# Reading the mutations of a minibinder against a beta-lactamase-related protein

The target is a beta-lactamase-related domain-containing protein from Acrocarpospora phusangensis, possibly a single domain of it: MDARSTPQNARLQAMLATVPDMPAGFSDRARDHWQPPFTPADGNCRKIFAFVEGRPPKEDLSAVSAVTYQGAGVGALAAVSVAVYHGDLSAKRLLTMRDAVSKCVIADDSTPGGSNRLTSFPLPMNEDGWTGRRLKGRVGGYPYEMHLVVARQGRTVMALVNGGVRPPDVKRTEELGRLLMAKVGTLDL

The starting binder is a 65-residue minibinder: MSEEERKKTIKLYTEMLVRSVLKLGDGDAQGLERVIKDMVPEDVYKEVVKRAKKQVKKIRKKRKR

Predicted structure:
């Protein structure tokens, strides 16, 4: 039995499917998981992108769900991936993700000859224990910027992306993260 | 979305995608296409891709003489 076929996973999927209290500008109905604009060549960046896509570390994984919410106007997207681990192993998985986040400095497109590139910068967060990064650069020749947040609550590790062709607002990213973590917290996970 | 907003949005993203394809090639431009897909309604996205492909093809034919 895998993590995607459990009753726990069904509850997680249902909770993410519709989020009526979404901050202004984001759809309250989930769509498919994030497809990043490119696959990074750097292994640490790849780990982070894979997590947001819904492919977190599989060891001791008991549930996972990954979705996107469309933002209003040009350049807005919220992508979230929520992974639930057995026992207290979420803390270990958070540390693994924090390590990858700290080492993902430049996300260059893995495609030979490709010019897509994002550079990672610190993003201070108001929430204790949250790890935030600002990834900035070009995708398809156009400016692109996203906030990346990794956080843990109980047995759950969450990765969140907010961004697009317009620079995201850190306050908005924090609102999204707080809302989604609070909703996950209402589940008996 | 109003019809006027829809037309402006299609025009904007079509121009962006065409420029991306012609300057950087299909591979890099696919990243921008994914970004566009995330930002607009499905019908708008499909129209953008359709127009961009048509316009790129037309421009490439002119350049091959």
């Amino acid at each position: 039995m895998d993590a995607r076929s459990t009753p726990q996973n069904a509850r997680l999927q249902a909770m993410l499917a519709t989020v009526p209290d979404m901050p202004a500008g984001f759809s309250d109905r989930a769509r498919d998981h994030w497809q990043p604009p490119f696959t990074p060549a750097d292994g640490n960046c790849r780990k982070i992108f894979a997590f947001v896509e819904g492919r977190p570390p599989k060891e001791d994984l008991s549930a996972v769900s990954a979705v996107t919410y469309q933002g209003a106007g040009v350049g807005a997207l919220a992508a979230v991936s929520v992974a639930v681990y057995h026992g207290d192993l979420s803390a270990k998985r958070l540390l693994t993700m924090r390590d990858a986040v700290s080492k993902c400095v430049i996300a260059d497109d893995s495609t030979p000859g490709g010019s897509n590139r994002l550079t990672s910068f610190p993003l201070p967060m108001n929430e204790d224990g949250w790890t935030g990064r600002r990834l900035k650069g070009r995708v398809g020749g156009y400016p692109y910027e996203m906030h990346l947040v990794v956080a843990r609550q109980g047995r759950t590790v969450m990765a969140l992306v907010n961004g697009g062709v317009r620079p995201p607002d850190v306050k908005r990213t924090e609102e999204l993260g707080r809302l989604l973590m609070a909703k996950v917290g209402t589940l008996d996970l | 979305m109003s019809e006027e907003e829809r037309k402006k949005t299609i025009k904007l993203y079509t121009e962006m995608l065409v420029r991306s394809v012609l300057k950087l090639g299909d591979g890099d431009a696919q990243g921008l296409e994914r970004v566009i897909k995330d930002m607009v309604p499905e019908d708008v996205y499909k129209e953008v891709v359709k127009r961009a492909k048509k316009q790129v093809k037309k421009i490439r034919k002119k350049r091959k003489r």

The site consists mostly of target loops, with a few strand residues such as Gln70 and Leu77. The binder's first helix meets target Val74, Gly140 and Tyr142. Its second helix runs from target Ser115 past Pro37 and Tyr144 toward Gln70.

All structures and binding outcomes here come from computation, and none has been measured. Each variant is compared with the baseline, the best design so far.

## P41S

Does the P41S variant bind the target more tightly than the starting design?

Result: No, predicted binding is essentially unchanged. Proline and serine at this binder loop position both only graze target Gln70. Binder Asp38 loses its backbone hydrogen bond to Gln70 at no evident cost. Pro41 stays.

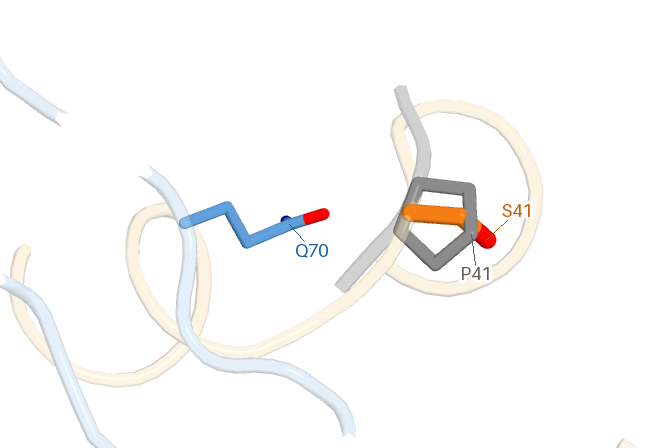
P41S beside target Gln70, with the old side chain gray, the new one orange and target residues blue. Dashes in these pictures mark polar contacts in a single prediction; a bond that most other predictions lack is treated as absent in the text.

## R19D/D28A

What's the likely effect of R19D/D28A?

Result: Likely a gain in binding. In helix 1, Arg19 hardly reaches target Tyr142, whereas Asp19 rests against it and forms a hydrogen bond. In helix 2, Ala28 gives up Asp28's hydrogen bonds to target Ser115 but removes a negative charge near target Asp109. The new bond, the relief of repulsion or both may explain the gain. Both mutations enter the baseline.

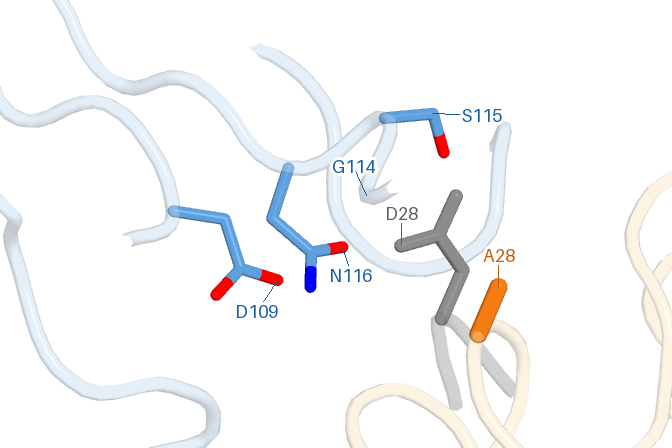
D28A with target Asp109, Gly114, Ser115 and Asn116.

## L24K

Is L24K worth making?

Result: Not for binding; no change is expected. Leu24 in helix 1 lies against target Gly140. Lysine keeps that contact and adds Gly141, so its long carbon chain may stand in for leucine. The baseline keeps Leu24.

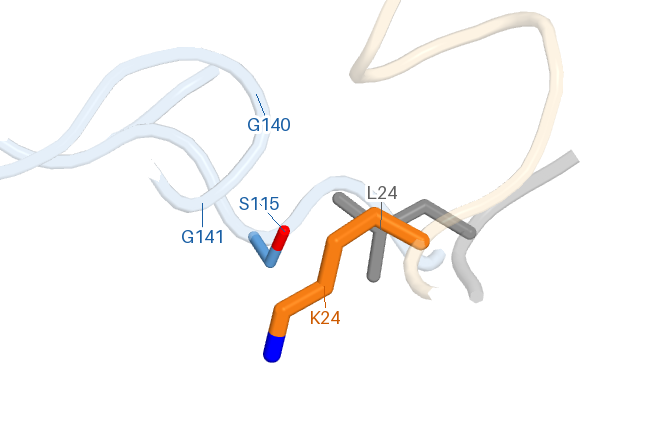
L24K with target Ser115, Gly140 and Gly141.

## Y13L/M16V/R34W

Does Y13L/M16V/R34W bind more tightly than the baseline?

Result: No; predicted binding is far weaker. In the baseline, Tyr13 and Met16 of helix 1 touch target Val165 and Tyr142 respectively, and Arg34 of helix 2 hydrogen-bonds to the backbone of target Pro36. The variant cannot be placed reliably and is dropped. Shorter side chains at 13 and 16 may leave gaps, but no mutation can be singled out.

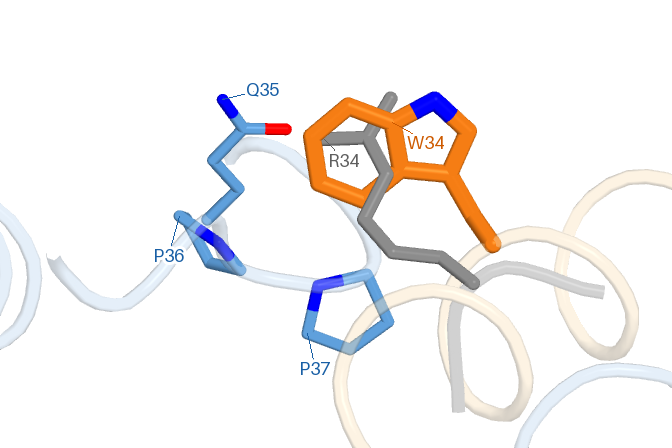
R34W with target Gln35, Pro36 and Pro37.

## K37Y

What is K37Y likely to do?

Result: A gain in binding is predicted. Tyr37 in helix 2 keeps lysine's backbone hydrogen bond to target Gln70, and also leans on and hydrogen-bonds to target Arg31. A neutral aromatic ring plausibly suits arginine better than another positive charge does. Binder Arg34 shifts its hydrogen bond from target Pro36 to Gln35. K37Y is carried forward.

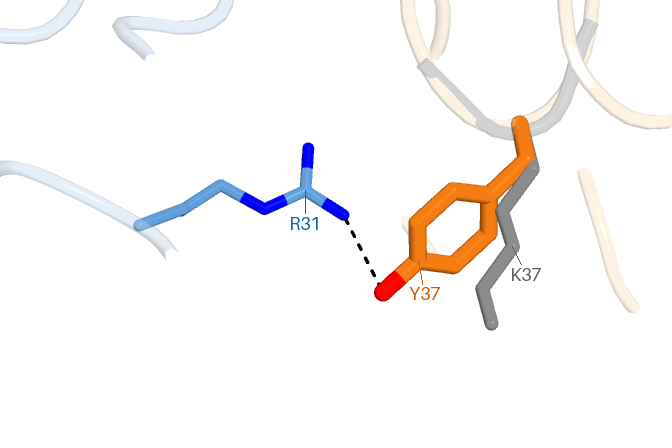
K37Y with target Arg31.

## Y37W/V40M/P41F

Would Y37W/V40M/P41F be worthwhile?

Result: Probably not; binding is predicted to fall sharply. Trp37 still touches target Arg31 but loses tyrosine's hydrogen bonds. In the binder's loop, Met40 bonds through its backbone to target Arg31 and Gln70, while Phe41 lacks proline's contact with target Ala72. Any of the three could be responsible, and none is kept.

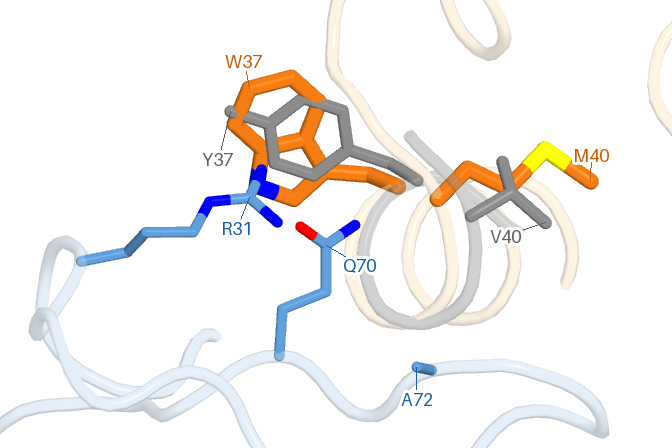
Y37W/V40M with target Arg31, Gln70 and Ala72.

## G27A/V35A

Does G27A/V35A tighten binding?

Result: No; modelled binding is much weaker. In helix 2, Ala27 gains a contact with target Gly113, while Ala35 keeps valine's contact with Tyr144 but loses Pro37. Binder Arg34 and Asp38 also lose hydrogen bonds to target Gln35 and Gln70 respectively, suggesting a less well seated helix. The baseline stands.

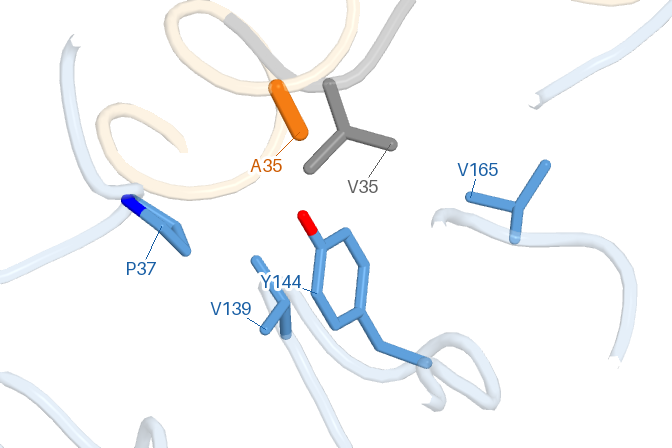
V35A with target Pro37, Val139, Tyr144 and Val165.

## D19N/L32F/Y37E

What should we expect from D19N/L32F/Y37E?

Result: Likely a large loss in binding. Baseline Asp19 and Leu32 both contact target Tyr142, and Tyr37 engages target Arg31. No dependable structure emerges for the variant, so crowding by Phe32 or loss of the ring at 37 are only possible explanations. The mutations are set aside.

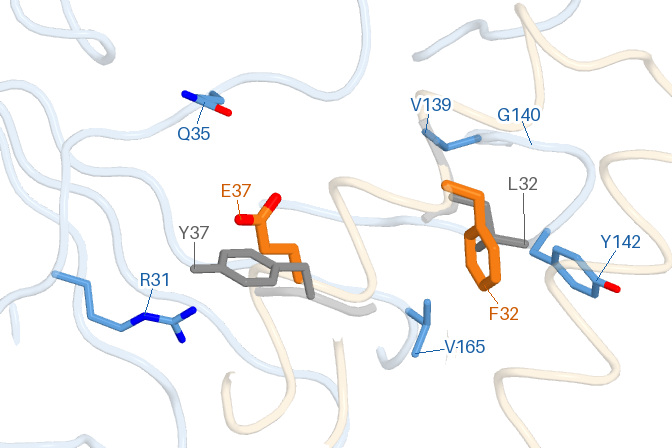
L32F/Y37E with target residues including Arg31, Gln35, Val139 and Tyr142.

## V40D

Is V40D worth adopting?

Result: Probably not; a steep fall in binding is predicted. Val40 in the binder's loop hydrogen-bonds through its backbone to target Gln70. The variant has no trustworthy placement, perhaps because a charged side chain is costly to shield from water here. Val40 stays.

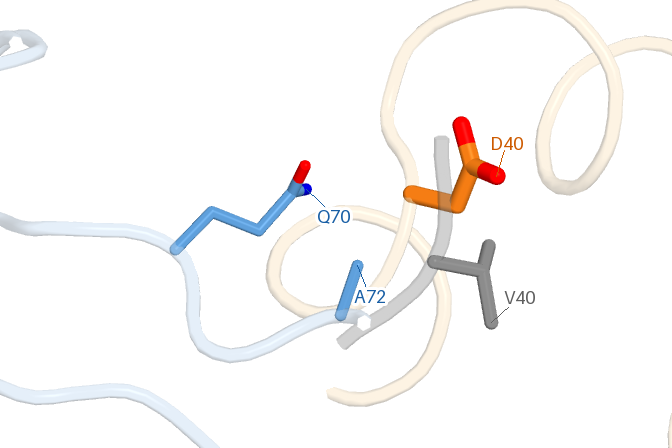
V40D laid onto the earlier design's pose, with target Gln70 and Ala72.

## G27A/V35A/D38N

Does G27A/V35A/D38N bind more tightly than the baseline?

Result: Yes, it is predicted to bind more tightly. Ala27 and Ala35 again touch target Gly113 and Tyr144. Further along helix 2, Asp38 contacts target Gln70 and Leu77, whereas Asn38 settles against Trp34 and Gln35 and hydrogen-bonds to the Gln35 backbone. Binder Leu12 and Tyr13 gain contact with target Val74, although binder Tyr37 loses its side-chain bond to target Arg31.

The two alanines alone fare far worse, so D38N makes the difference in this background, possibly because an amide can donate a hydrogen bond that a carboxylate cannot. All three mutations join the baseline.

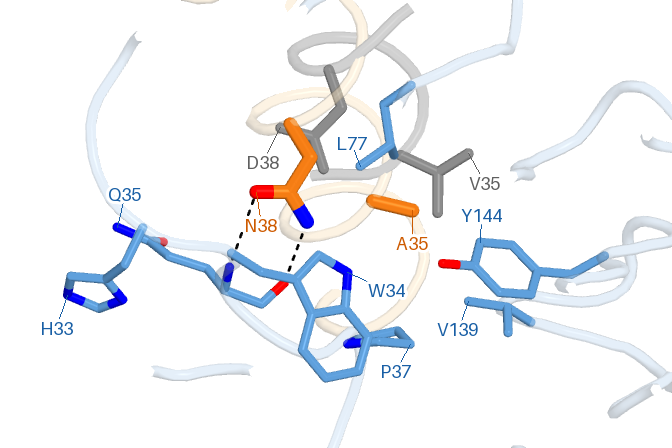
V35A/D38N with target residues including Trp34, Gln35, Pro37, Leu77 and Tyr144.

## Y45F/V56A/K62A

What's the likely effect of Y45F/V56A/K62A?

Result: Likely no real change. All three positions lie in helix 3 and make no lasting target contact before or after, which probably explains the indifference. They are not carried forward.

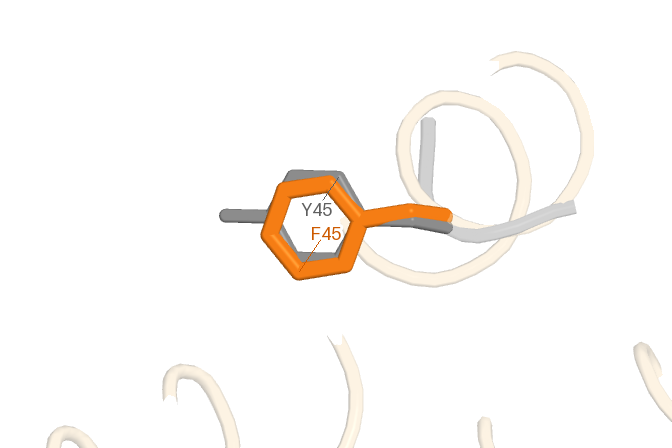
Y45F, with no target residue near enough to draw.

## L24E/E42L/I59D

Is L24E/E42L/I59D worth making?

Result: Not for binding, which is expected to stay level. Glu24 touches target Gly140 and Gly141, while binder Ala27 loses target Gly113. In helix 3, either residue at 42 just brushes target Arg31, and position 59 stays out of the interface. The baseline is unchanged.

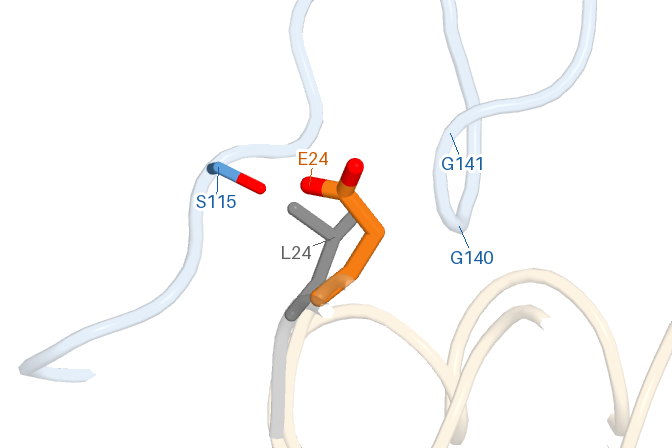
L24E with target Ser115, Gly140 and Gly141.

## I10T/L24E

Does I10T/L24E hold the target more tightly?

Result: No, computed binding is about the same. Position 10 in helix 1 has no persistent target contact either way. Glu24 here adds a hydrogen bond to target Ser115, but the lost contact between binder Ala27 and target Gly113 may offset it. Neither mutation is kept.

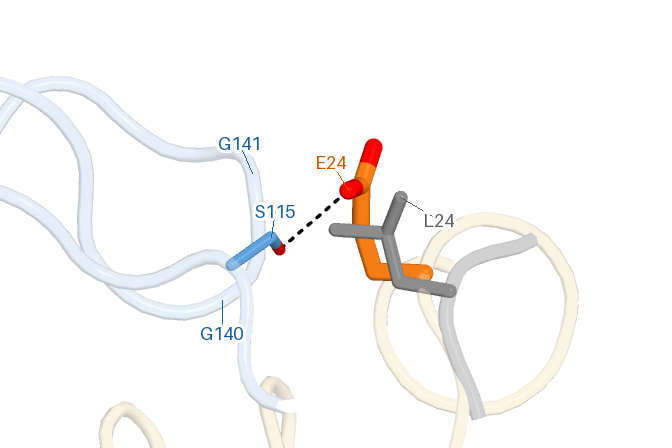
L24E near target Ser115, Gly140 and Gly141.

## L24E/Y45F

What is L24E/Y45F likely to do?

Result: Likely very little. Glu24 again adds target Gly141, and Phe45 remains outside the interface. Binder Tyr13, Ala27 and Met39 lose contact with target Val165, Gly113 and Gly164 respectively, with no clear penalty. The baseline stands.

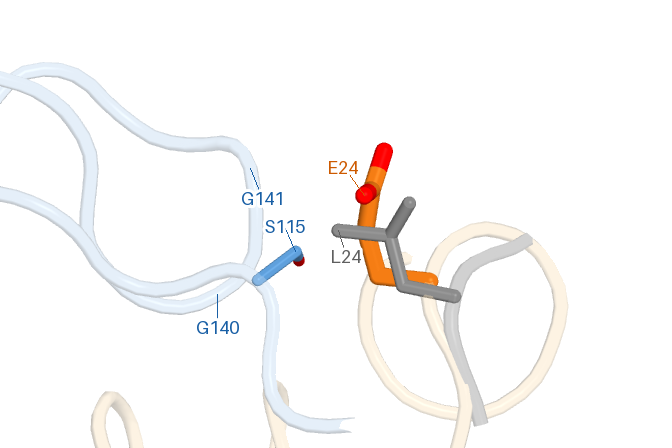
L24E alongside target Ser115, Gly140 and Gly141.

## L24E/E42L/R60K

Would L24E/E42L/R60K pay off?

Result: Not for binding; no change is predicted. Glu24 lies along the same target glycines, Leu42 scarcely meets target Arg31, and the conservative swap at 60 in helix 3 makes no stable target contact. None is retained.

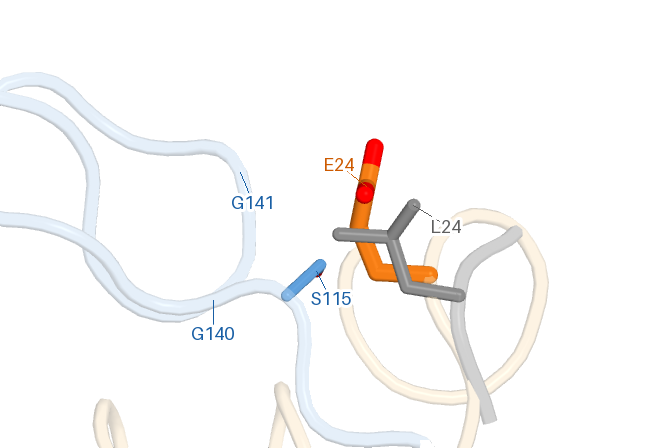
L24E beside target Ser115, Gly140 and Gly141.

## G31H

Does G31H bind more tightly than the baseline?

Result: No; predicted binding is far weaker. Gly31 in helix 2 lightly contacts target Pro37, Asn116 and Val139. Histidine hydrogen-bonds to the Pro37 backbone and presses against target Phe38 and Asn116. However, binder Ser20 and Leu24 lose their packing against target Gly140, and Ala27 loses target Gly113. The added bulk may wedge the surfaces apart, so new local contacts can mislead. Gly31 stays.

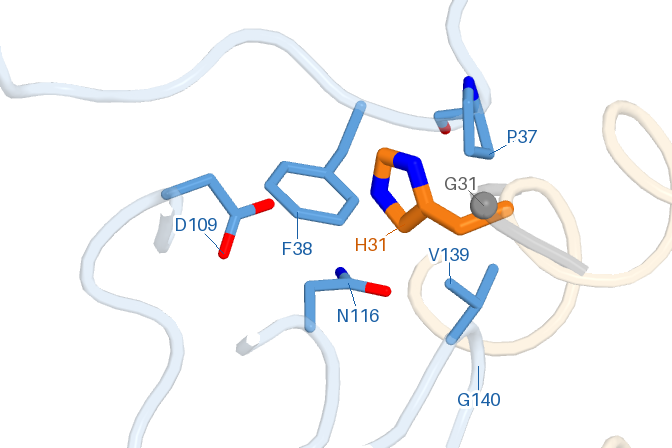
G31H with target residues including Pro37, Phe38, Asn116 and Val139.

## M16V/L32W/Y37Q

What should we expect from M16V/L32W/Y37Q?

Result: Likely a large loss in binding. Baseline Met16 and Leu32 sit against target Tyr142, with Leu32 also reaching Val139, and Tyr37 now hydrogen-bonds to target Asp32. The variant yields no reliable complex, so its contacts cannot explain the loss, though a disturbed fit around Tyr142 is plausible. It is dropped.

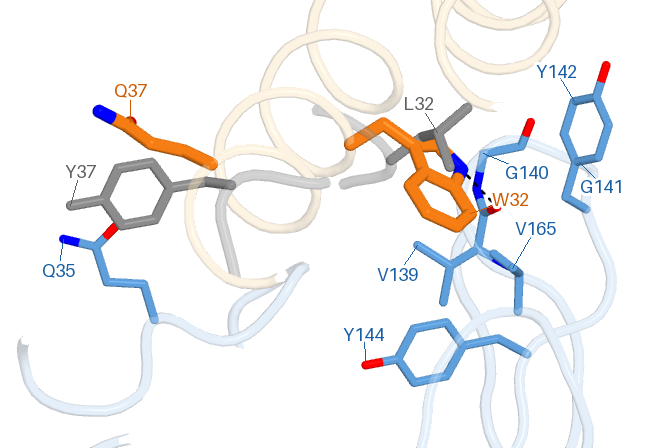
L32W/Y37Q with target residues including Gln35, Val139, Tyr142 and Tyr144.

## L24E

Is L24E worth making on its own?

Result: Not for binding; no change is expected. Glu24 adds target Gly141, and binder Ala28 gains a backbone hydrogen bond with target Gly140. Binder Tyr13 and Ala27 lose target Val165 and Gly113 respectively, so the changes may cancel. Leu24 remains.

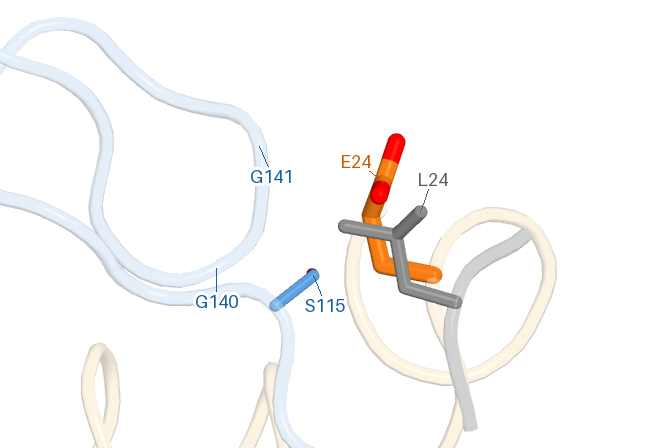
L24E and target Ser115, Gly140 and Gly141.

## The final design

The best design carries R19D/G27A/D28A/V35A/K37Y/D38N. It is predicted to bind far better than the start, with a confidently modelled interface.

Its sequence is: MSEEERKKTIKLYTEMLVDSVLKLGDAAAQGLERAIYNMVPEDVYKEVVKRAKKQVKKIRKKRKR

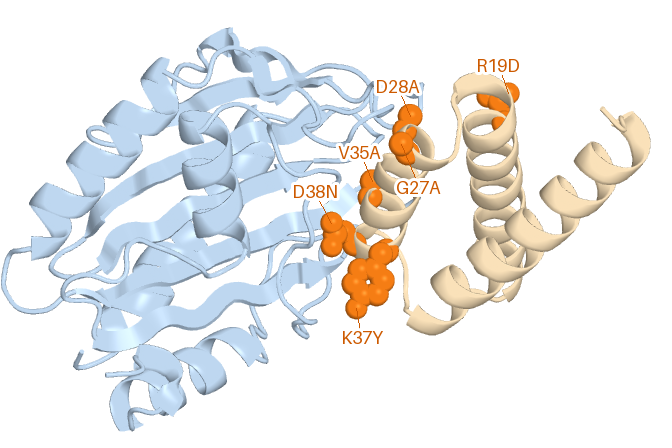
The whole final complex, with the target pale blue, the binder pale orange and side chains that differ from the start as orange spheres.

## What this target wants

On helix 1, the predictions favor hydrophobic side chains with polar partners beside them. Binder Leu12 and Tyr13 cover target Val74, Met16 and Asp19 engage target Tyr142, and Ser20 bonds to the backbone of target Gly140. Position 24 accepts leucine, lysine or glutamate, and the tested helix 3 mutations matter little.

On helix 2, they favor small, neutral residues early on: Gly31, and Ala28, which arrives together with Asp19. Binder Leu32 meets target Val139 and Tyr142, and Met39 meets target Leu77 and Val165. Tyr37 and Asn38 offer a ring and hydrogen-bonding groups to the target loop from Arg31 to Gln35. Ala27 and Ala35 are favored only in company with Asn38.

The predictions argue against histidine's bulk at 31 and against aspartate at 40, where valine's backbone bonds to target Arg31 and Gln70. They also suggest caution about shrinking 13 or 16, enlarging 32 or replacing Tyr37, although that evidence comes only from combined mutations.